The target is a DUF4258 domain-containing protein.

Target sequence: MDIEKIRDKIRKGQYRLTVHAAIRSKERGITTGDMEAAILNGEIIEEYPNDKPFPSYLIYGHTLSGLPLHVVCSLAPISDIITLYLPDEKKWIDYKVRRKE

Starting nanobody, numbered sequentially along its chain: DVQLVESGGGLVQPGGSLRLSCAASGRTDDIYVMGWFRQAPGKEREFIGAILYDFGDTYYAVSEKGRFTISRDNSKNTLYLQMNSLRPEDTAVYYCAALLGDDYEDSPVPDYYWGQGTLVTVSS

Structure prediction before any mutation:
């Protein structure tokens, strides 16, 4: 999967947040700009090709202030921002590799 | 966790109509998508269609060709599948499914929560 396809949607404003993602963003003080930056500076670290109606992707990047951020989004036809969170070191090695258990 | 209970299945003649219901309870505030799948005897589970829960957009598998309509009630806790112009090949167990936004953090392969299924038989 080429992350540039997702980045193109982001640059064009062709995305929307679920209520869940918006609440998480607000609770954590993560702005729309932080989320966009993380997608533009980040990388896909997991793919969910069997998600219906569309595949989705986990992106690891950084906020404008340098905090690690995980964003889960779909690509088509508008990118849905399904959730976002600050990755927990107890669950992730180097914020990229999911710990077993 | 979310619990899903389907209802409305039964025996119907070809050309008939049937409305299936799926009542959701539990962590319904976290639902990203709800959808309908079916499984005919000896076949793999087949995607029918889904609704993006917050947005209301519906998407259907190409094979259903406009005979099926997904909707939900005003509370957004009940999903419906309206099936029209039913054919013998629509005979299957129909499943309601939900995918929650929070499950991506905790699971390497996010999986649907599934109802028990409701049998639809289309036969003369």
């Amino acid at each position: 999967m080429d992350i540039e396809k997702i980045r193109d949607k982001i640059r064009k404003g062709q995305y929307r947040l679920t209520v869940h993602a918006a609440i998480r963003s607000k609770e954590r003080g993560i702005t729309t700009g932080d989320m966009e930056a993380a997608i533009l500076n980040g990388e896909i670290i997991e793919e969910y090709p069997n998600d219906k109606p569309f595949p989705s992707y986990l992106i690891y990047g950084h906020t404008l202030s340098g905090l690690p951020l995980h964003v889960v989004c779909s690509l088509a036809p508008i990118s849905d921002i399904i959730t976002l969170y600050l990755p927990d070191e107890k669950k992730w090695i180097d914020y990229k590799v999911r710990r077993k258990e | 966790d979310v619990q899903l209970v389907e209802s409305g299945g039964g025996l119907v003649q070809p050309g008939g109509s049937l409305r299936l219901s799926c009542a959701a309870s539990g962590r319904t505030d976290d639902i990203y998508v709800m959808g309908w799948f079916r499984q005919a005897p000896g076949k793999e589970r087949e995607f029918i269609g889904a609704i993006l829960y917050d947005f209301g957009d519906t998407y259907y598998a190409v094979s259903e060709k406009g005979r099926f309509t997904i909707s939900r009630d005003n509370s957004k806790n009940t999903l419906y599948l309206q099936m029209n112009s039913l054919r013998p090949e629509d005979t299957a167990v129909y499943y309601c499914a939900a995918l929650l936004g929070d499950d991506y953090e905790d699971s390497p392969v996010p999986d649907y929560y599934w109802g028990q299924g409701t049998l639809v038989t289309v036969s003369s």

All structures and binding effects here are computer predictions, not measurements.

After the replacements D57L and E105R, does predicted binding to the target go down? Yes, steeply, and the starting design remains the incumbent, the best design so far. The binder's D57, in CDR2, forms a salt bridge with target R16. Its E105, in CDR3, pairs with target K91, rests against target Y85 and makes a backbone hydrogen bond to target R98. The variant cannot be placed reliably on the target. Removing both acids and bringing an arginine near a lysine probably spoils the charge match, though neither replacement can be blamed alone.

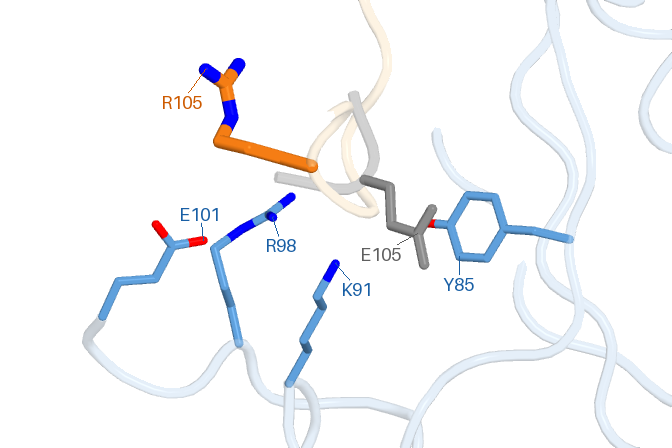
E105R beside target Y85, K91, R98 and E101, with the old side chain gray, the new one orange and target residues blue. The close-ups each come from a single predicted structure, whose polar contacts are dashed; the text counts only contacts that most of the models share.

Does Y104G hurt predicted binding? Yes, badly, and it is dropped. The binder's Y104, in CDR3, lies among target Y48, D51, V72 and I82, hydrogen-bonding to D51 and, through its backbone, to target R98. With glycine, no dependable binding arrangement emerges. Losing the ring likely leaves this largely hydrophobic patch unfilled and may also loosen the loop.

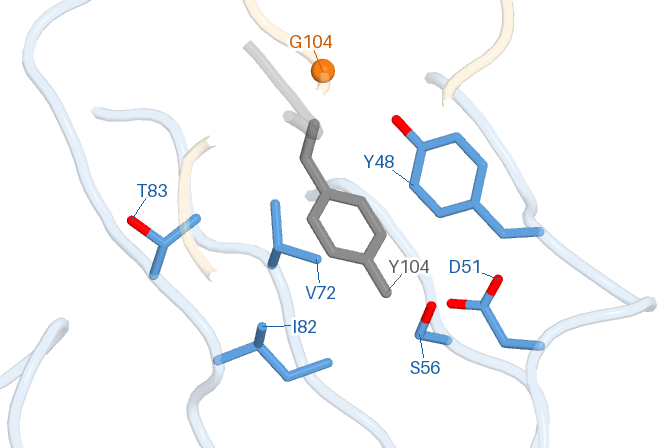
Y104G laid onto the earlier design's pose, among target Y48, D51, V72 and I82.

Weaker or stronger: the binder with A50V and G101R? Far weaker in the prediction, so neither is kept. The binder's A50, in CDR2, just grazes target P53, while its G101, in CDR3, brushes target H20, I82 and T83. The variant's placement is too uncertain to show new contacts. Larger side chains may not fit here, but this round cannot say which replacement is responsible.

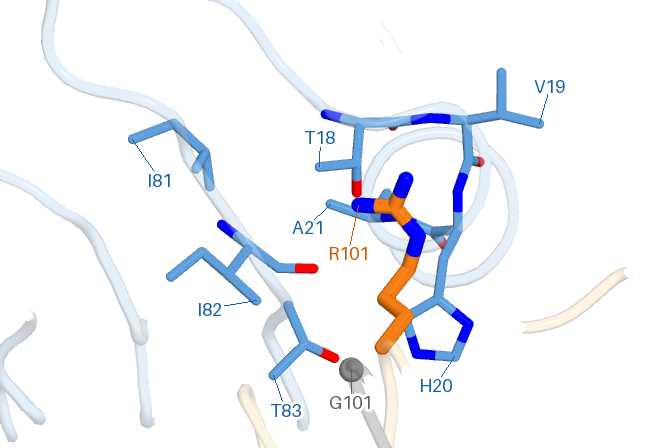
G101R laid onto the earlier design's pose, near target T18, H20, I82 and T83.

Is the D57E variant predicted to bind more tightly than the incumbent? Yes, more tightly, and it becomes the incumbent. Either acid at this CDR2 position forms a salt bridge with target R16. Elsewhere, binder F55 leaves target L17, and binder E105 loses its bridge to target K91. Glutamate's extra length may let it meet the arginine more comfortably, but the contacts alone do not explain the gain.

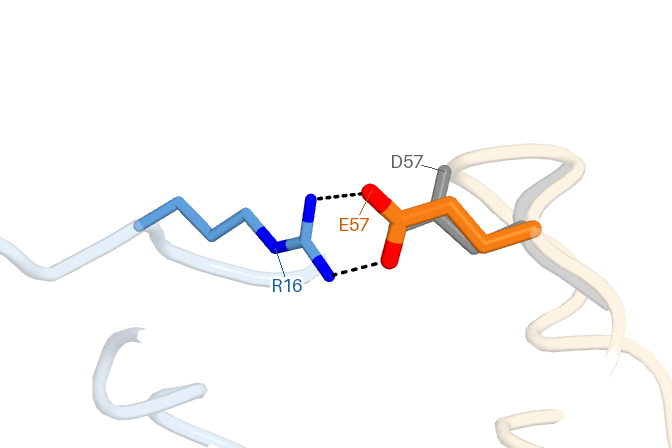
D57E beside target R16.

After L52Q, does predicted binding go down? No, it goes up, and L52Q joins D57E in the incumbent. Leucine at this CDR2 position leans on target P53, whereas glutamine lies against target D80. Binder E105 also gains a salt bridge with target R28, while binder F55 loses touch with target T18. A polar amide plausibly suits the surroundings of an aspartate better than a hydrocarbon does.

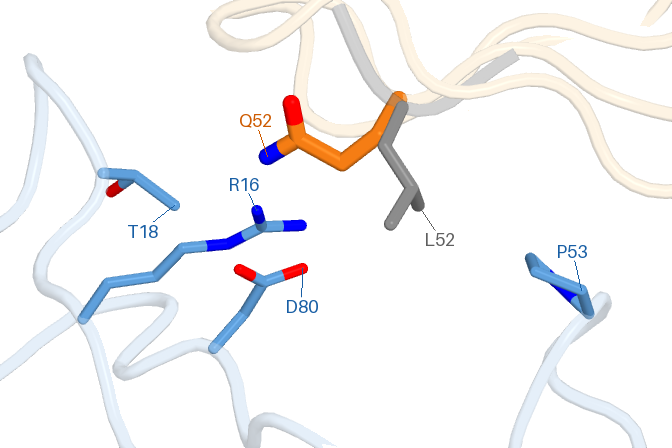
L52Q with target R16, T18, P53 and D80.

Does Y112T hurt the nanobody's modelled binding? Yes, severely, so the tyrosine stays. From CDR3, binder Y112 hydrogen-bonds to the backbone of target N50 and K52, while threonine holds no lasting contact. The binder's F47, Q52 and L99 also lose their packing against target P53, D80 and D51 respectively, and new contacts elsewhere do not compensate. Threonine has a hydroxyl too, but is probably too short to bring it to this target loop.

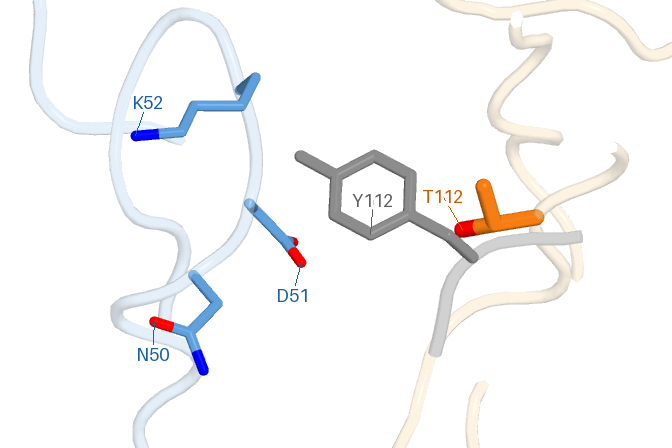
Y112T beside target N50, D51 and K52.

Weaker or stronger: the binder with P108L? Neither, as predicted binding is about the same, and the incumbent stands. Proline at this CDR3 position only skims target R98. Leucine touches target E101 and makes a backbone hydrogen bond to R98. Binder Y32 gains a hydrogen bond to target D80, but binder D30 loses its own to target H20, so gains and losses may cancel.

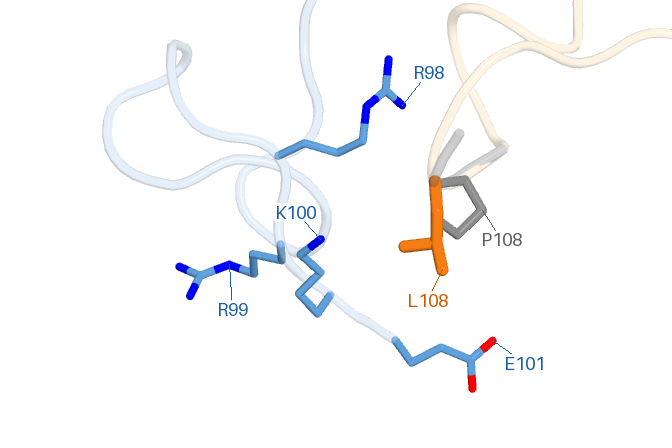
P108L alongside target R98, R99, K100 and E101.

Is the F55Y variant expected to bind more tightly than the incumbent? No, about as tightly, and it is not kept. Both rings sit against target R16 from CDR2. Tyrosine adds a hydrogen bond to the backbone of target L17, and binder D102 gains a backbone hydrogen bond to target H20. These bonds may only repay the cost of taking polar groups out of water.

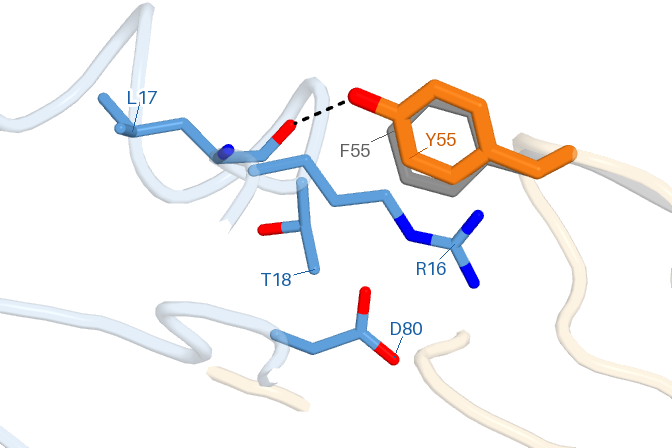
F55Y near target R16, L17, T18 and D80.

After P110N, does computed binding fall? No, it stays roughly level, and proline remains. Both residues at this CDR3 position rest against target Y48, which suggests that the contact does not depend on proline's rigid ring.

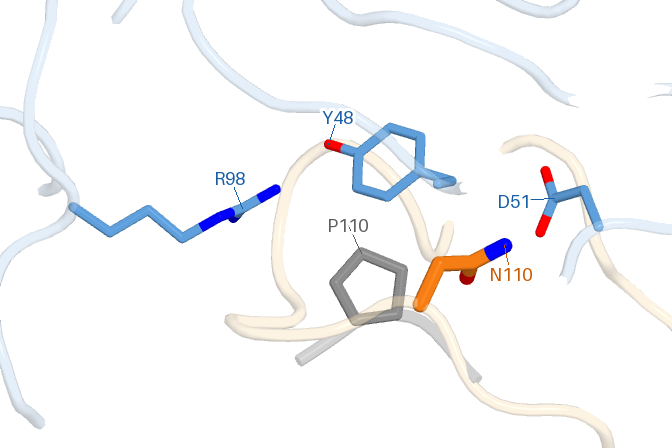
P110N with target Y48, D51 and R98.

Do G101A and V109G together hurt predicted binding? No, they help, and both CDR3 replacements enter the incumbent. Where binder G101 only brushes the target, A101 settles against target H20. Binder V109 has no stable contact, and G109 lightly touches target R98. A methyl group may fill a gap too small for the arginine tried earlier, and glycine at 109 may let the loop relax, but the credit cannot be divided between them.

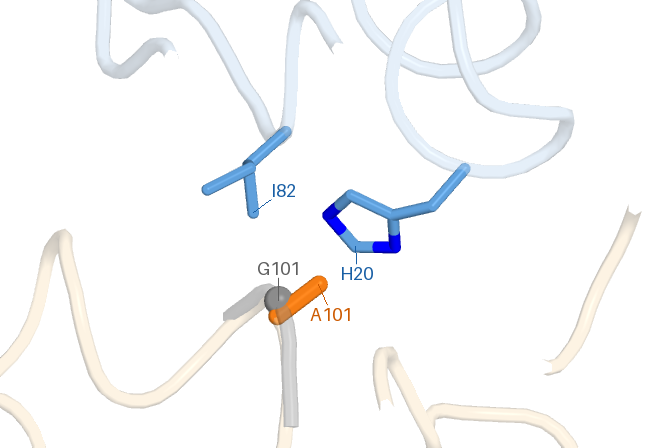
G101A beside target H20 and I82.

Weaker or stronger: the binder with F55H and L99F? Weaker, by prediction, and the pair is set aside. In CDR2, binder F55 touches target R16 and T18, while histidine keeps only R16. In CDR3, binder L99 meets target D51, while phenylalanine meets target K52. Binder D102 loses its salt bridge to target R24 and its packing against target H20, and binder Y104 loses its hydrogen bond to D51. New bonds from binder D103 to target R28 and T83 apparently do not offset this rearrangement, which either replacement could cause.

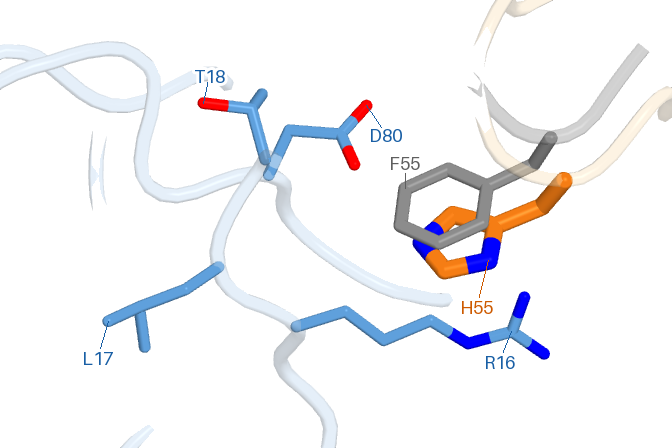
F55H near target R16, L17, T18 and D80.

Is the Y32W variant predicted to hold the target more tightly than the incumbent does? No, about as tightly, so nothing is carried forward. In CDR1, tyrosine contacts target T18, D80 and I82, whereas tryptophan retains only I82. Binder Y104 also stops packing against target D51, and binder E105 loses its backbone hydrogen bond to target R98. The contacts do not explain the tie, though an aromatic ring against I82 may be enough.

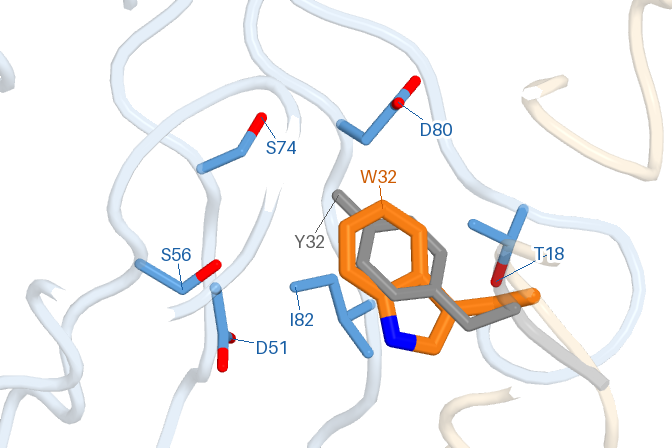
Y32W among target T18, D51, D80 and I82.

After P110A and Y112L, does modelled binding go down? Yes, it goes down, and the incumbent is unchanged. Neither new CDR3 side chain keeps a steady hold on the target, so the proline's contact with target Y48 and the tyrosine's bonds to the backbone of target N50 and K52 disappear. Binder F37, in the framework, also leaves K52, and binder L99 and Y104 lose packing against target D51. The earlier rounds with Y112T and P110N point to the lost tyrosine as the likelier cause, although this pair does not isolate it.

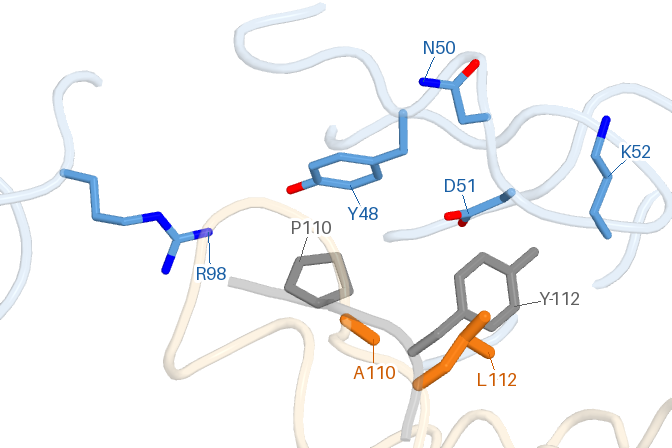
P110A and Y112L with target Y48, N50, D51, K52 and R98.

Does Y104P hurt predicted binding? Yes, it hurts, and Y104 stays. Proline still touches target Y48 and V72, adds target L58 and Y85, and keeps the backbone hydrogen bond to target R98. However, it gives up target D51 and I82, and binder D102 and E105 lose their salt bridges to target R24 and R28. A nonpolar ring seems to cover part of this patch, as glycine cannot, but it lacks tyrosine's reach and hydroxyl and may bend CDR3.

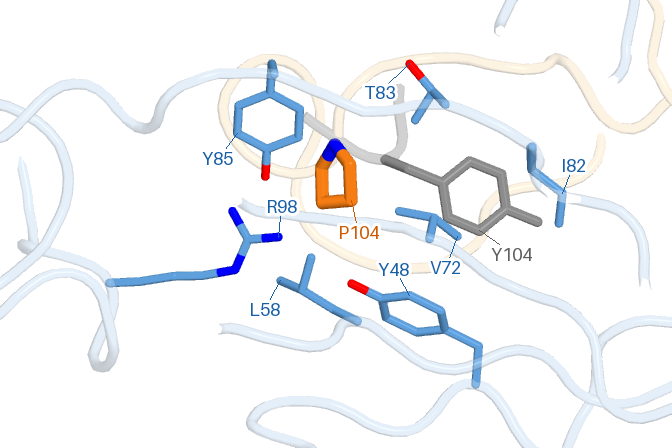
Y104P among target Y48, L58, V72, I82, Y85 and R98.

Weaker or stronger: the binder with P110G? Neither, with computed binding essentially unchanged, so the incumbent holds. Glycine trades proline's contact with target Y48 for a backbone hydrogen bond to target D51. Binder P108 now meets Y48, while binder Y104 and E105 lose their backbone bonds to target R98. The loop appears able to redistribute its contacts at little net cost.

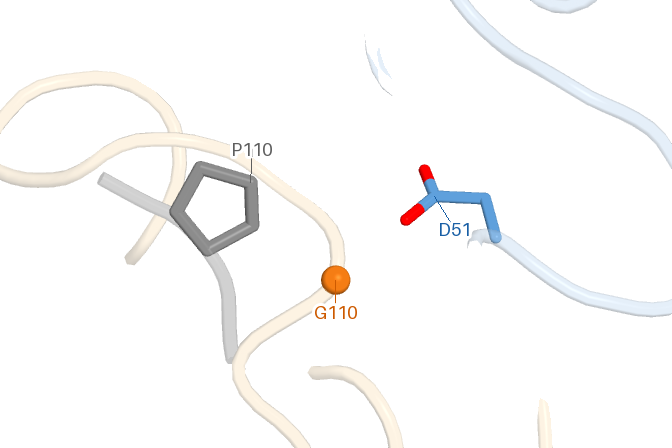
P110G beside target D51, with the old binder laid onto the new pose.

Is the variant with D30L and Y112D expected to bind more tightly than the incumbent? No, far less tightly, and both are discarded. In CDR1, binder D30 hydrogen-bonds to target H20, which leucine merely grazes. Aspartate at binder position 112 loses the tyrosine's bonds to the backbone of target N50 and K52 and finds no steady partner. Binder Y104 also loses packing against target D51, and binder E105 its bridge to target R28. A short acid may be repelled near D51, and the result fits the other losses of Y112, but D30L could contribute too.

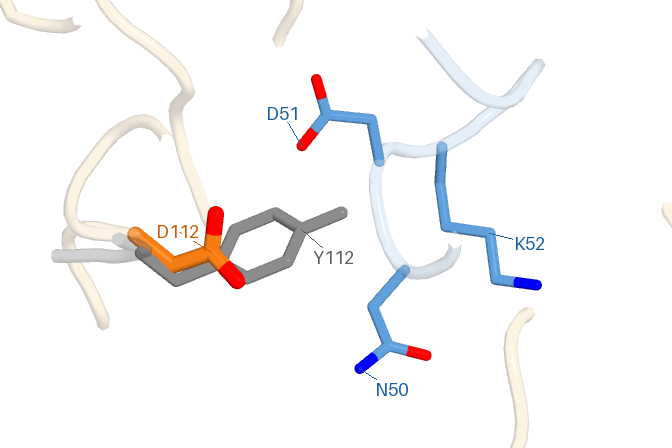
Y112D beside target N50, D51 and K52.

After D54W, does predicted binding drop? Yes, sharply, and the aspartate is retained. In CDR2, binder D54 nestles against target T18 and V19 and hydrogen-bonds to the V19 backbone. Tryptophan still touches V19 but loses that bond and the T18 contact. Elsewhere, binder F55 gains target L17 and binder F37 loses target K52. V19 lies where a target loop enters a helix, a setting where a small hydrogen-bond acceptor can satisfy an exposed backbone amide. The bulky indole probably cannot fill that role.

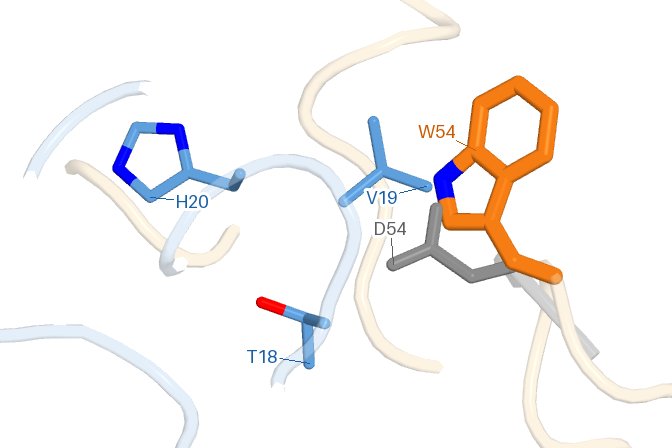
D54W beside target T18, V19 and H20.

The best design of the series carries L52Q, D57E, G101A and V109G, and is predicted to bind far better than the start.

Its sequence: DVQLVESGGGLVQPGGSLRLSCAASGRTDDIYVMGWFRQAPGKEREFIGAIQYDFGETYYAVSEKGRFTISRDNSKNTLYLQMNSLRPEDTAVYYCAALLADDYEDSPGPDYYWGQGTLVTVSS

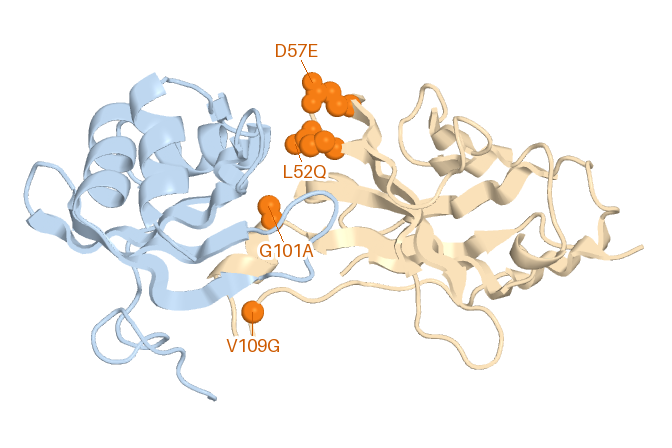
The whole final complex, with the target pale blue, the binder pale orange and side chains that differ from the start as orange spheres.

Against this target, the predictions favor an interface carried by the binder's Y104, Y112 and D54, each of which is costly to replace on its own. Position 104 wants a large aromatic side chain that covers target Y48, V72 and I82 and can hydrogen-bond to target D51. Position 112 wants tyrosine's reach to the backbone of target N50 and K52, and position 54 a small acceptor for the backbone of target V19.

Around these, the predictions favor acids facing the target's basic residues: binder E57, D102, E105 and D106 pair with target R16, R24, R28 and K91 respectively, although only position 57 is tested alone, where glutamate beats aspartate. In the binder, glutamine is preferred to leucine at 52, and alanine at 101 is favored together with glycine at 109. There is latitude for tryptophan at 32, tyrosine at 55, leucine at 108, and asparagine or glycine at 110, without a predicted gain.

The predictions argue against shrinking binder Y104 or Y112 and against tryptophan's bulk at 54. With less certainty about the individual replacements, they also disfavor removing the acids at 57 and 105 together, pairing valine at 50 with arginine at 101, and combining histidine at 55 with phenylalanine at 99.